The target is enolase-phosphatase E1 from Lachancea thermotolerans, an enzyme of methionine salvage. Its binding site combines a partly hydrophobic helical face with polar and charged loops, and the binder is a helical miniprotein of 92 residues.

Target sequence: MAYAAVLLDIEGTVCPISFVKESLFPFFLKQVDTLCSSQDLQVQRLLTQFQVDDVAGHIRSLVARDVKDPILKQLQGLVWENGYKDGQIKAPVYDDAIKFIKNSDVPVYIYSSGSVKAQKLLFQYVESRSNTLDLRPFIKGYFDINTSGVKTQSESYARIANNVGIKPNGVLFISDNPFELDAAKITGMQTMLAVRPGNSEVRDALKYNPVTNFDDL

Starting binder: SEEEEQELFRELIEEALEENPDDPDFQEFFRDLLRTLESFGGLLIEYTFPPDPDLDVFFDYFARSYGYYEGSSVEGYRREFKEMVERVREAQ

Computed backbone of the complex, before any changes:
């Protein structure tokens, strides 16, 4: 069946599943002491909200425990934004995904548990040889938990289809996550399973229409 | 039966939610797991309870939808999930 829009997951789909864990989190941890010594007023206002004596230790504990703390998330956003701007972080989007996004005949949308701001930063600073490539001009829209809901709930995908103005069966959702694919299928979306290096094996993957790259999309 | 397994799994999740009232991340994670079970019915049970399931793979995929990757909190959630599956299997 033909499709009129593509909805793309990020991790394990257009970029390595390891990027957040092996690049973003370690980069943030390396910046904690610098962050805590910053004279930037925005940073200082966030740090004082923790109301603790050992702010650096507190931040490291939150990261080590993977706590979804709102203050930590804002600090991470600031640190990652600067890391992208300074060229210290580049988003490792797969070459075949770059080509697909740039050349797609239908609108391309992104849906991630990461915030829309984080998604835009990632696609602004895509690794291309020794430089960066900005893919944002080729992406029609971005969805996250705040705009659309959690990725395991079918209602989230119904809201996205309604937002883009296309019936669900006209949307192709591509993800490495069978829970997300099943949720999208409940709405009638077309689905494909992304199989990328480092992804976990999916039981009965053949029933999810697997693809190892985007060359033939 | 699948219905009996699903109902017991629901009861175990509800019990865990009641035992962890002061952990809002736990509440959201397991409440959504419960809602996912109710929405998919047999599909969640098929992922969780087939012979020789890789529970760590299924857990990792579900947790990642919430932005959890690694850490002592998410390891606690993994342990709770696996214990629930074990209890359901033992009741069958």
């Amino acid at each position: 069946m033909a499709y009129a829009a593509v909805l793309l997951d990020i991790e394990g789909t257009v970029c390595p599943i390891s990027f957040v864990k092996e690049s973003l989190f370690p980069f943030f941890l390396k910046q904690v002491d610098t962050l805590c010594s910053s004279q930037d007023l925005q940073v200082q206002r966030l740090l004082t909200q923790f109301q603790v004596d050992d702010v650096a230790g507190h931040i490291r504990s939150l990261v080590a425990r993977d706590v979804k703390d709102p203050i930590l998330k804002q600090l991470q956003g600031l640190v990652w934004e600067n890391g992208y701007k300074d060229g210290q972080i580049k988003a490792p989007v797969y070459d075949d995904a770059i080509k697909f996004i740039k050349n797609s005949d239908v609108p391309v949308y992104i849906y991630s548990s990461g915030s829309v701001k984080a998604q835009k930063l990632l696609f602004q600073y895509v690794e291309s040889r020794s430089n960066t490539l900005d893919l944002r001009p080729f992406i029609k829209g971005y969805f996250d938990i705040n705009t659309s809901g959690v990725k395991t709930q079918s209602e989230s995908y119904a809201r996205i289809a309604n937002n883009v103005g296309i019936k669900p069966n006209g949307v192709l959702f591509i993800s490495d996550n069978p829970f997300e694919l099943d949720a999208a299928k409940i709405t009638g979306m077309q689905t494909m399973l992304a199989v990328r290096p480092g992804n976990s094996e999916v039981r009965d993957a053949l029933k999810y229409n697997p693809v190892t790259n985007f060359d033939d999309l | 039966s699948e219905e009996e397994e699903q109902e017991l799994f629901r009861e175990l999740i509800e019990e865990a939610l009641e035992e962890n009232p002061d952990d809002p991340d736990f509440q959201e994670f397991f409440r959504d797991l419960l809602r996912t079970l109710e929405s998919f019915g047999g599909l969640l049970i098929e992922y969780t309870f087939p012979p020789d399931p890789d529970l760590d793979v299924f857990f990792d995929y579900f947790a990642r939808s919430y932005g959890y990757y690694e850490g002592s909190s998410v390891e606690g959630y993994r342990r709770e999930f696996k214990e629930m599956v074990e209890r359901v299997r033992e009741a069958q």

All structures and effects described here come from computation, not experiment. Each trial is compared with the template, the best design up to that point.

## Trial 1: Position 61

Tyr61Gln, in binder helix 4, leaves predicted affinity about the same and is not kept. Tyrosine lies along target Asp176 to Phe179 and reaches Ser200 and Val202. Glutamine retains the backbone hydrogen bond to target Asn177 and contact with Pro178 and Phe179, which may be the essential part.

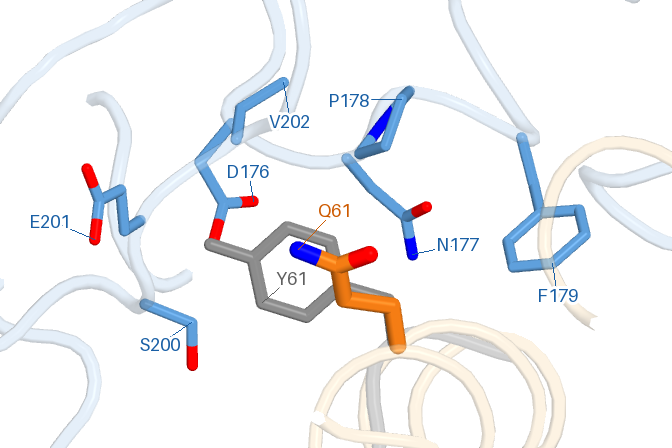
Tyr61Gln, with the old side chain gray, the new one orange, and target residues including Asn177, Phe179 and Ser200 blue. Here and below, any dashes link polar atoms that lie close in one sampled model; the description keeps to bonds found in a majority of the models.

## Trial 2: Position 46

Glu46Arg, in helix 3, is computed to be roughly neutral, so the template stands. A salt bridge to target Lys207 becomes a pairing of like charges, while a similar pairing with target Asp204 disappears. These effects may cancel, or both may be weak.

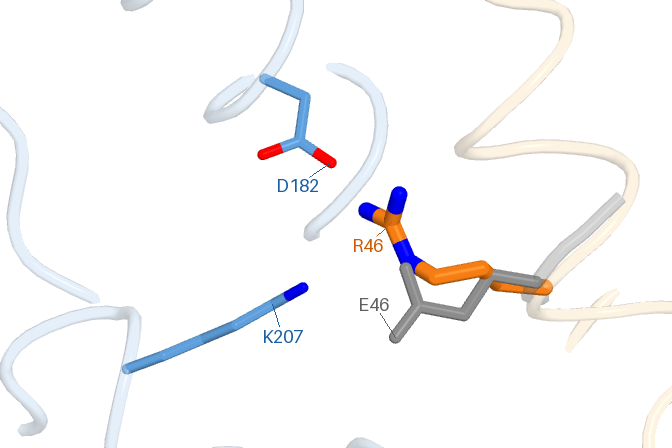
Glu46Arg beside target Asp182 and Lys207.

## Trial 3: Positions 58 and 72

Phe58Thr + Ser72Glu has little effect on predicted binding and is set aside. Both original residues, in helices 4 and 5, only graze the target. Threonine meets target Phe179, and glutamate rests against target Arg65 with a backbone hydrogen bond to Ala64. Binder Thr36 loses its bond to target Gln153, possibly offsetting these gains.

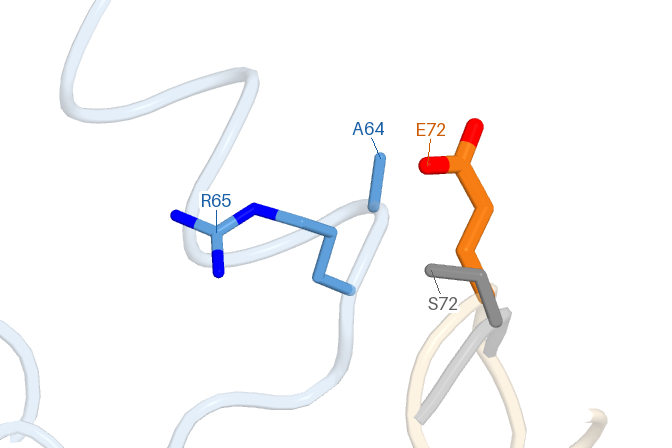
Ser72Glu with target Ala64 and Arg65.

## Trial 4: Position 61

With Tyr61His, predicted affinity holds about level and the template is unchanged. Histidine preserves contact with target Asn177, Pro178, Phe179 and Ser200, but not Asp176 or Val202. As with glutamine, the full reach of tyrosine appears dispensable.

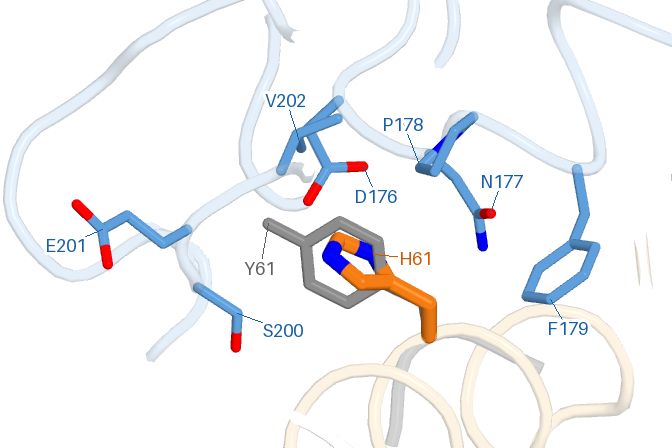
Tyr61His among target Asn177, Pro178, Phe179 and Ser200.

## Trial 5: Position 64

Arg64Lys, in helix 4, is predicted to impair binding and is dropped. Arginine forms a salt bridge with target Asp176, bonds to the backbone of Glu11 and leans on Ile17. The lysine variant cannot be placed reliably, so its contacts are unknown. Since charge is conserved, arginine's flat guanidinium group, with its multiple hydrogen bond donors, probably matters.

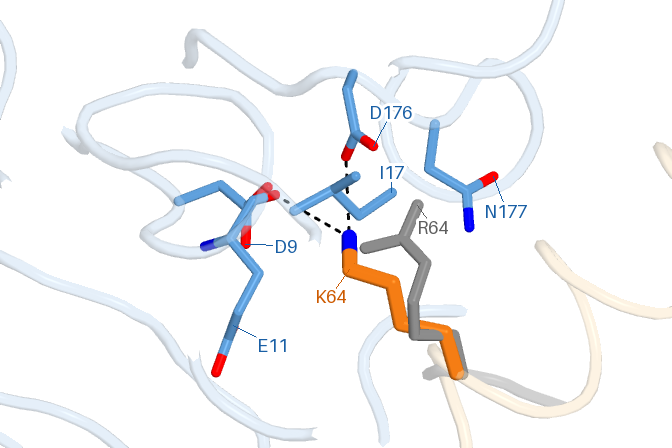
Arg64Lys near target Glu11, Ile17 and Asp176.

## Trial 6: Position 62

Phe62Leu, in helix 4, is predicted to improve binding and gives the new template. Phenylalanine touches target Thr152 and Phe179, whereas leucine touches only Phe179. Binder Thr36 trades its bond to target Gln153 for contact with Thr152, and binder Ser39 gains hydrogen bonds to target Ser154. A smaller side chain that is still hydrophobic may let neighboring helix 2 settle against the target.

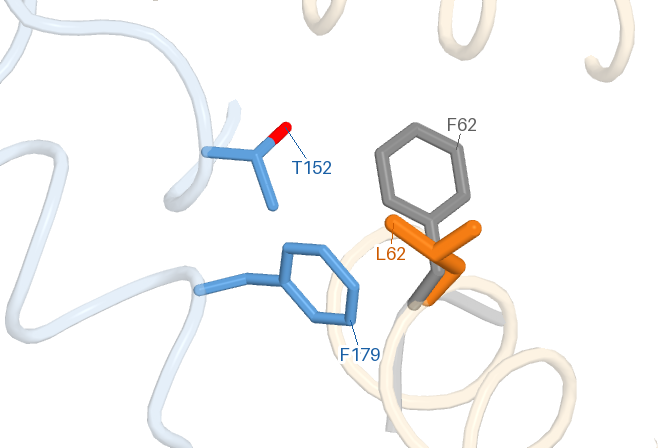
Phe62Leu with target Thr152 and Phe179.

## Trial 7: Position 40

With Phe40Leu, in helix 2, predicted affinity rises sharply, and the change is carried forward. Leucine keeps the ring's contacts with target Phe179, Asp182 and Ala183 and gives up Ile186. Elsewhere, binder Tyr47 gains packing against target Tyr208, and binder Ser65 against target Glu180. Leucine plausibly fits the helical face better, although these modest shifts do not fully explain so large an effect.

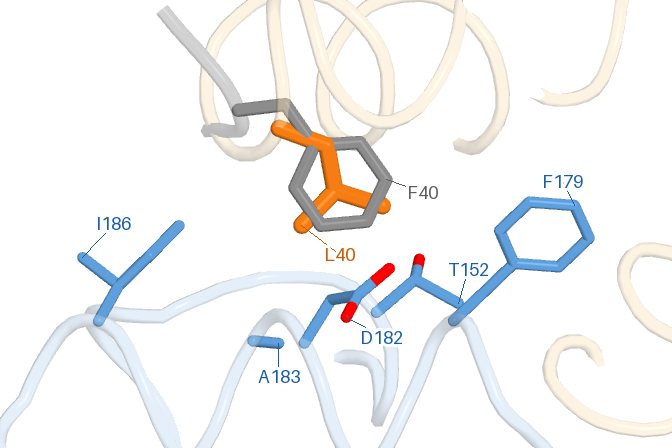
Phe40Leu against target Phe179, Asp182, Ala183 and Ile186.

## Trial 8: Position 65

Ser65Lys, in helix 4, is computed to be strongly unfavorable, so serine stays. Its compact side chain hydrogen bonds to target Asn177 and Glu180. No dependable bound arrangement emerges for lysine, which is probably too long for this space despite a charge that complements the glutamate.

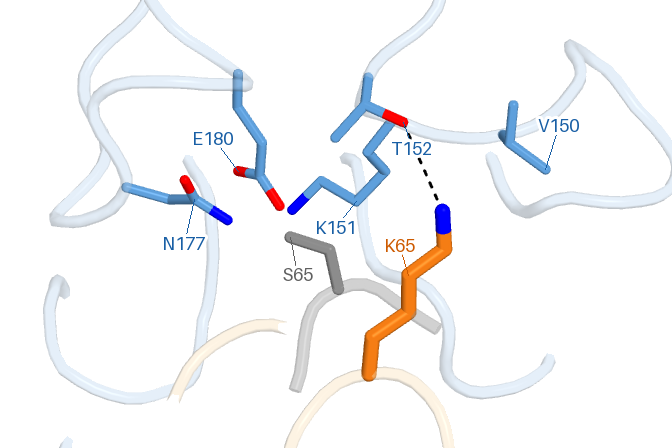
Ser65Lys amid target Thr152, Asn177 and Glu180.

## Trial 9: Position 62

With Leu62Gly, predicted affinity falls steeply, and leucine is retained. Glycine has no side chain to replace leucine's against target Phe179, and its flexibility may weaken helix 4. The variant's placement is uncertain, but the series suggests that an intermediate size suits this position.

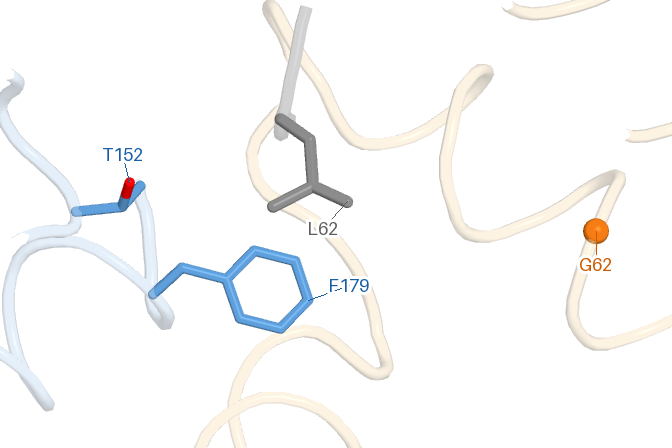
Leu62Gly, with the variant laid onto the earlier design's pose, beside target Thr152 and Phe179.

## Trial 10: Positions 40 and 68

Leu40Pro + Tyr68Trp is predicted to impair binding severely, and neither change is kept. Proline loses leucine's hold on target Phe179, Asp182 and Ala183, merely brushing Ser154 and Ile186. In the loop after helix 4, tryptophan keeps tyrosine's contact with target Lys68 and adds Asp66. Proline, which also disrupts helices, is the likelier cause, but the pair does not isolate it.

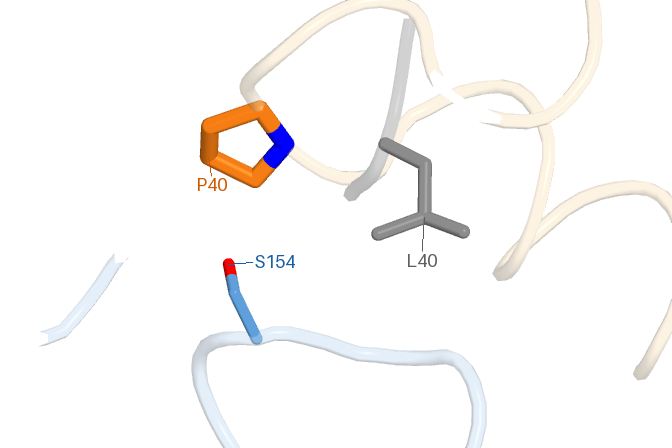
Leu40Pro near target Ser154, with the old binder laid onto the new pose.

## Trial 11: Positions 47 and 66

Tyr47Trp + Tyr66Arg is computed to be unfavorable, leaving the template as it is. In helix 3, tryptophan preserves contact with target Pro178, Phe179 and Tyr208 and extends to Asp182, Val202 and Arg203. In helix 4, arginine exchanges tyrosine's interactions with target Val150 and Lys68 for a hydrogen bond to Thr152. Binder Glu28, Ser72 and Val74 also lose contacts around target residues 64 to 68. Losses on that flank may outweigh gains on the other, though neither change can be blamed alone.

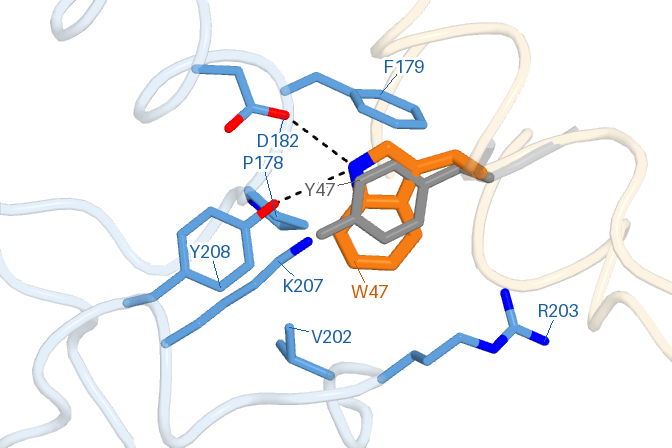
Tyr47Trp with target Pro178, Phe179, Asp182, Arg203 and Tyr208.

## Trial 12: Positions 32 and 58

Asp32Asn + Phe58Thr is computed to be favorable, and both changes enter the template. Binder residue 32, in helix 2, only skims target Val150 in either form, and residue 58 now meets target Phe179 in either form. Binder Tyr61 gains a hydrogen bond to the backbone of target Glu201, while binder Tyr47 parts from target Tyr208. These contacts offer no clear explanation. Phe58Thr also belongs to the neutral pair in trial 3, on a different template, so the credit remains unassigned.

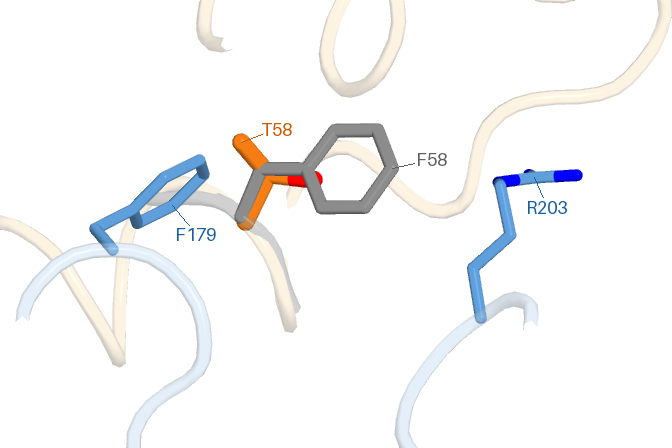
Phe58Thr beside target Phe179 and Arg203.

## Trial 13: Positions 44 and 70

Leu44Phe + Glu70Arg makes little difference to predicted affinity and is not adopted. In helix 3, phenylalanine rests on target Phe179 as leucine does. In the loop, arginine replaces a salt bridge to target Lys21 with adjacent positive charges, yet still lies against that residue and keeps the backbone bond to target Asp66. The salt bridge may contribute little, or the changes may compensate.

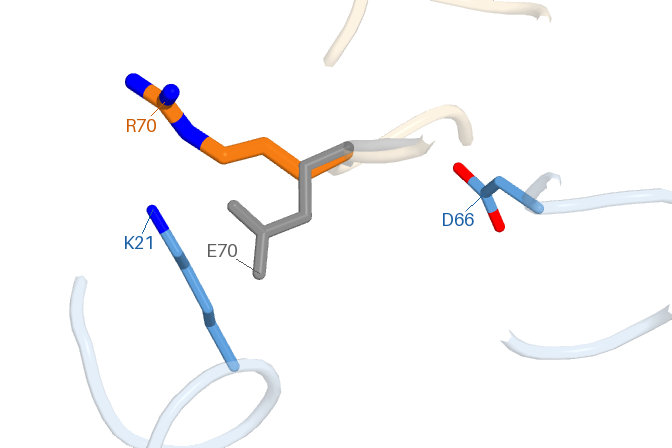
Glu70Arg with target Lys21 and Asp66.

## Trial 14: Positions 40 and 74

With Leu40Met + Val74Asn, predicted affinity falls, and the template stands. Methionine reaches target Phe179 and Asp182 but misses Ala183. In helix 5, asparagine loses valine's contact with target Asp66. Binder Tyr69 also lets go of target Glu11. Either change could be responsible, and new contacts from binder Glu70 and Ser72 apparently do not compensate.

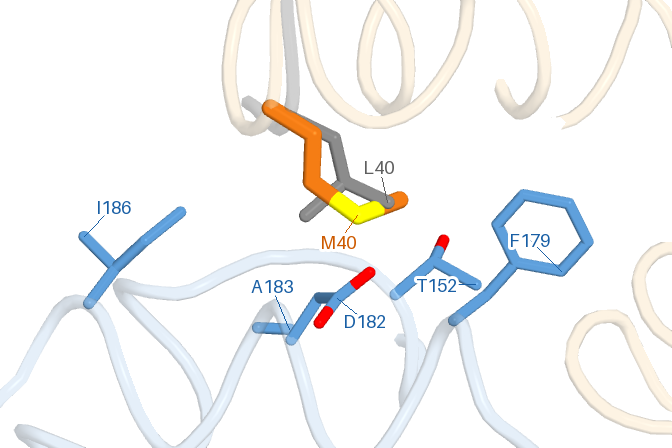
Leu40Met against target Phe179, Asp182 and Ala183.

## Trial 15: Position 40

Leu40Asn is predicted to impair binding and is discarded. Asparagine touches only target Ile186, abandoning Phe179, Asp182 and Ala183. It is close to leucine in size, which suggests that this patch needs nonpolar character as well as fit.

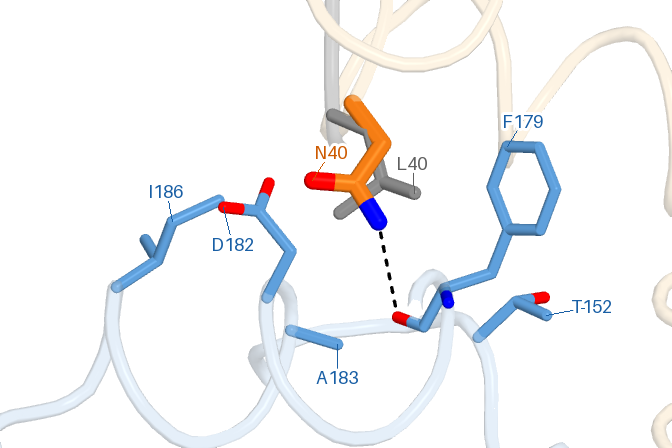
Leu40Asn with target Phe179, Asp182, Ala183 and Ile186.

## The resulting design

The best design comes from trial 12 and carries Asp32Asn + Leu at positions 40 and 62 in place of phenylalanine, together with Phe58Thr. Its predicted affinity is far above that of the starting binder, and its interface is modelled with confidence.

Final binder: SEEEEQELFRELIEEALEENPDDPDFQEFFRNLLRTLESLGGLLIEYTFPPDPDLDVTFDYLARSYGYYEGSSVEGYRREFKEMVERVREAQ

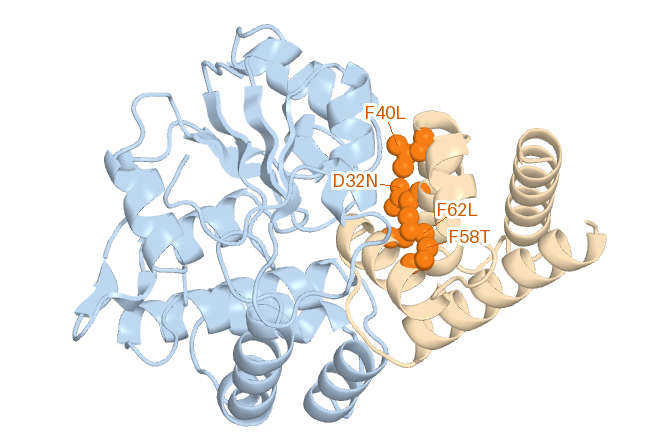
The whole final complex, with the target pale blue, the binder pale orange and side chains that differ from the start as orange spheres.

## What the target wants

The predictions favor a largely nonpolar rim around target Phe179, formed by binder Leu40, Leu44, Tyr47, Thr58, Tyr61 and Leu62. Fit appears to count for more than bulk. Leucine is preferred over phenylalanine at both 40 and 62, over asparagine at 40 and over glycine at 62.

Beside this rim, the predictions favor specific polar partners: arginine at binder position 64 for target Asp176, and a small hydrogen-bonding serine at 65 for target Asn177 and Glu180. Binder residues 67 to 74 extend the modelled interface, largely through backbone hydrogen bonds and the contacts of Tyr69 with target Glu11, Val20 and Phe25. Binder positions 46 and 61 tolerate the substitutions tried, as do 44 and 70 when changed together.

For predicted binding, the changes to avoid are lysine at 64 or 65, removal of the side chain at 62, and a polar residue such as asparagine at 40. Proline and methionine at 40 are also suspect, though each is tested only alongside another change.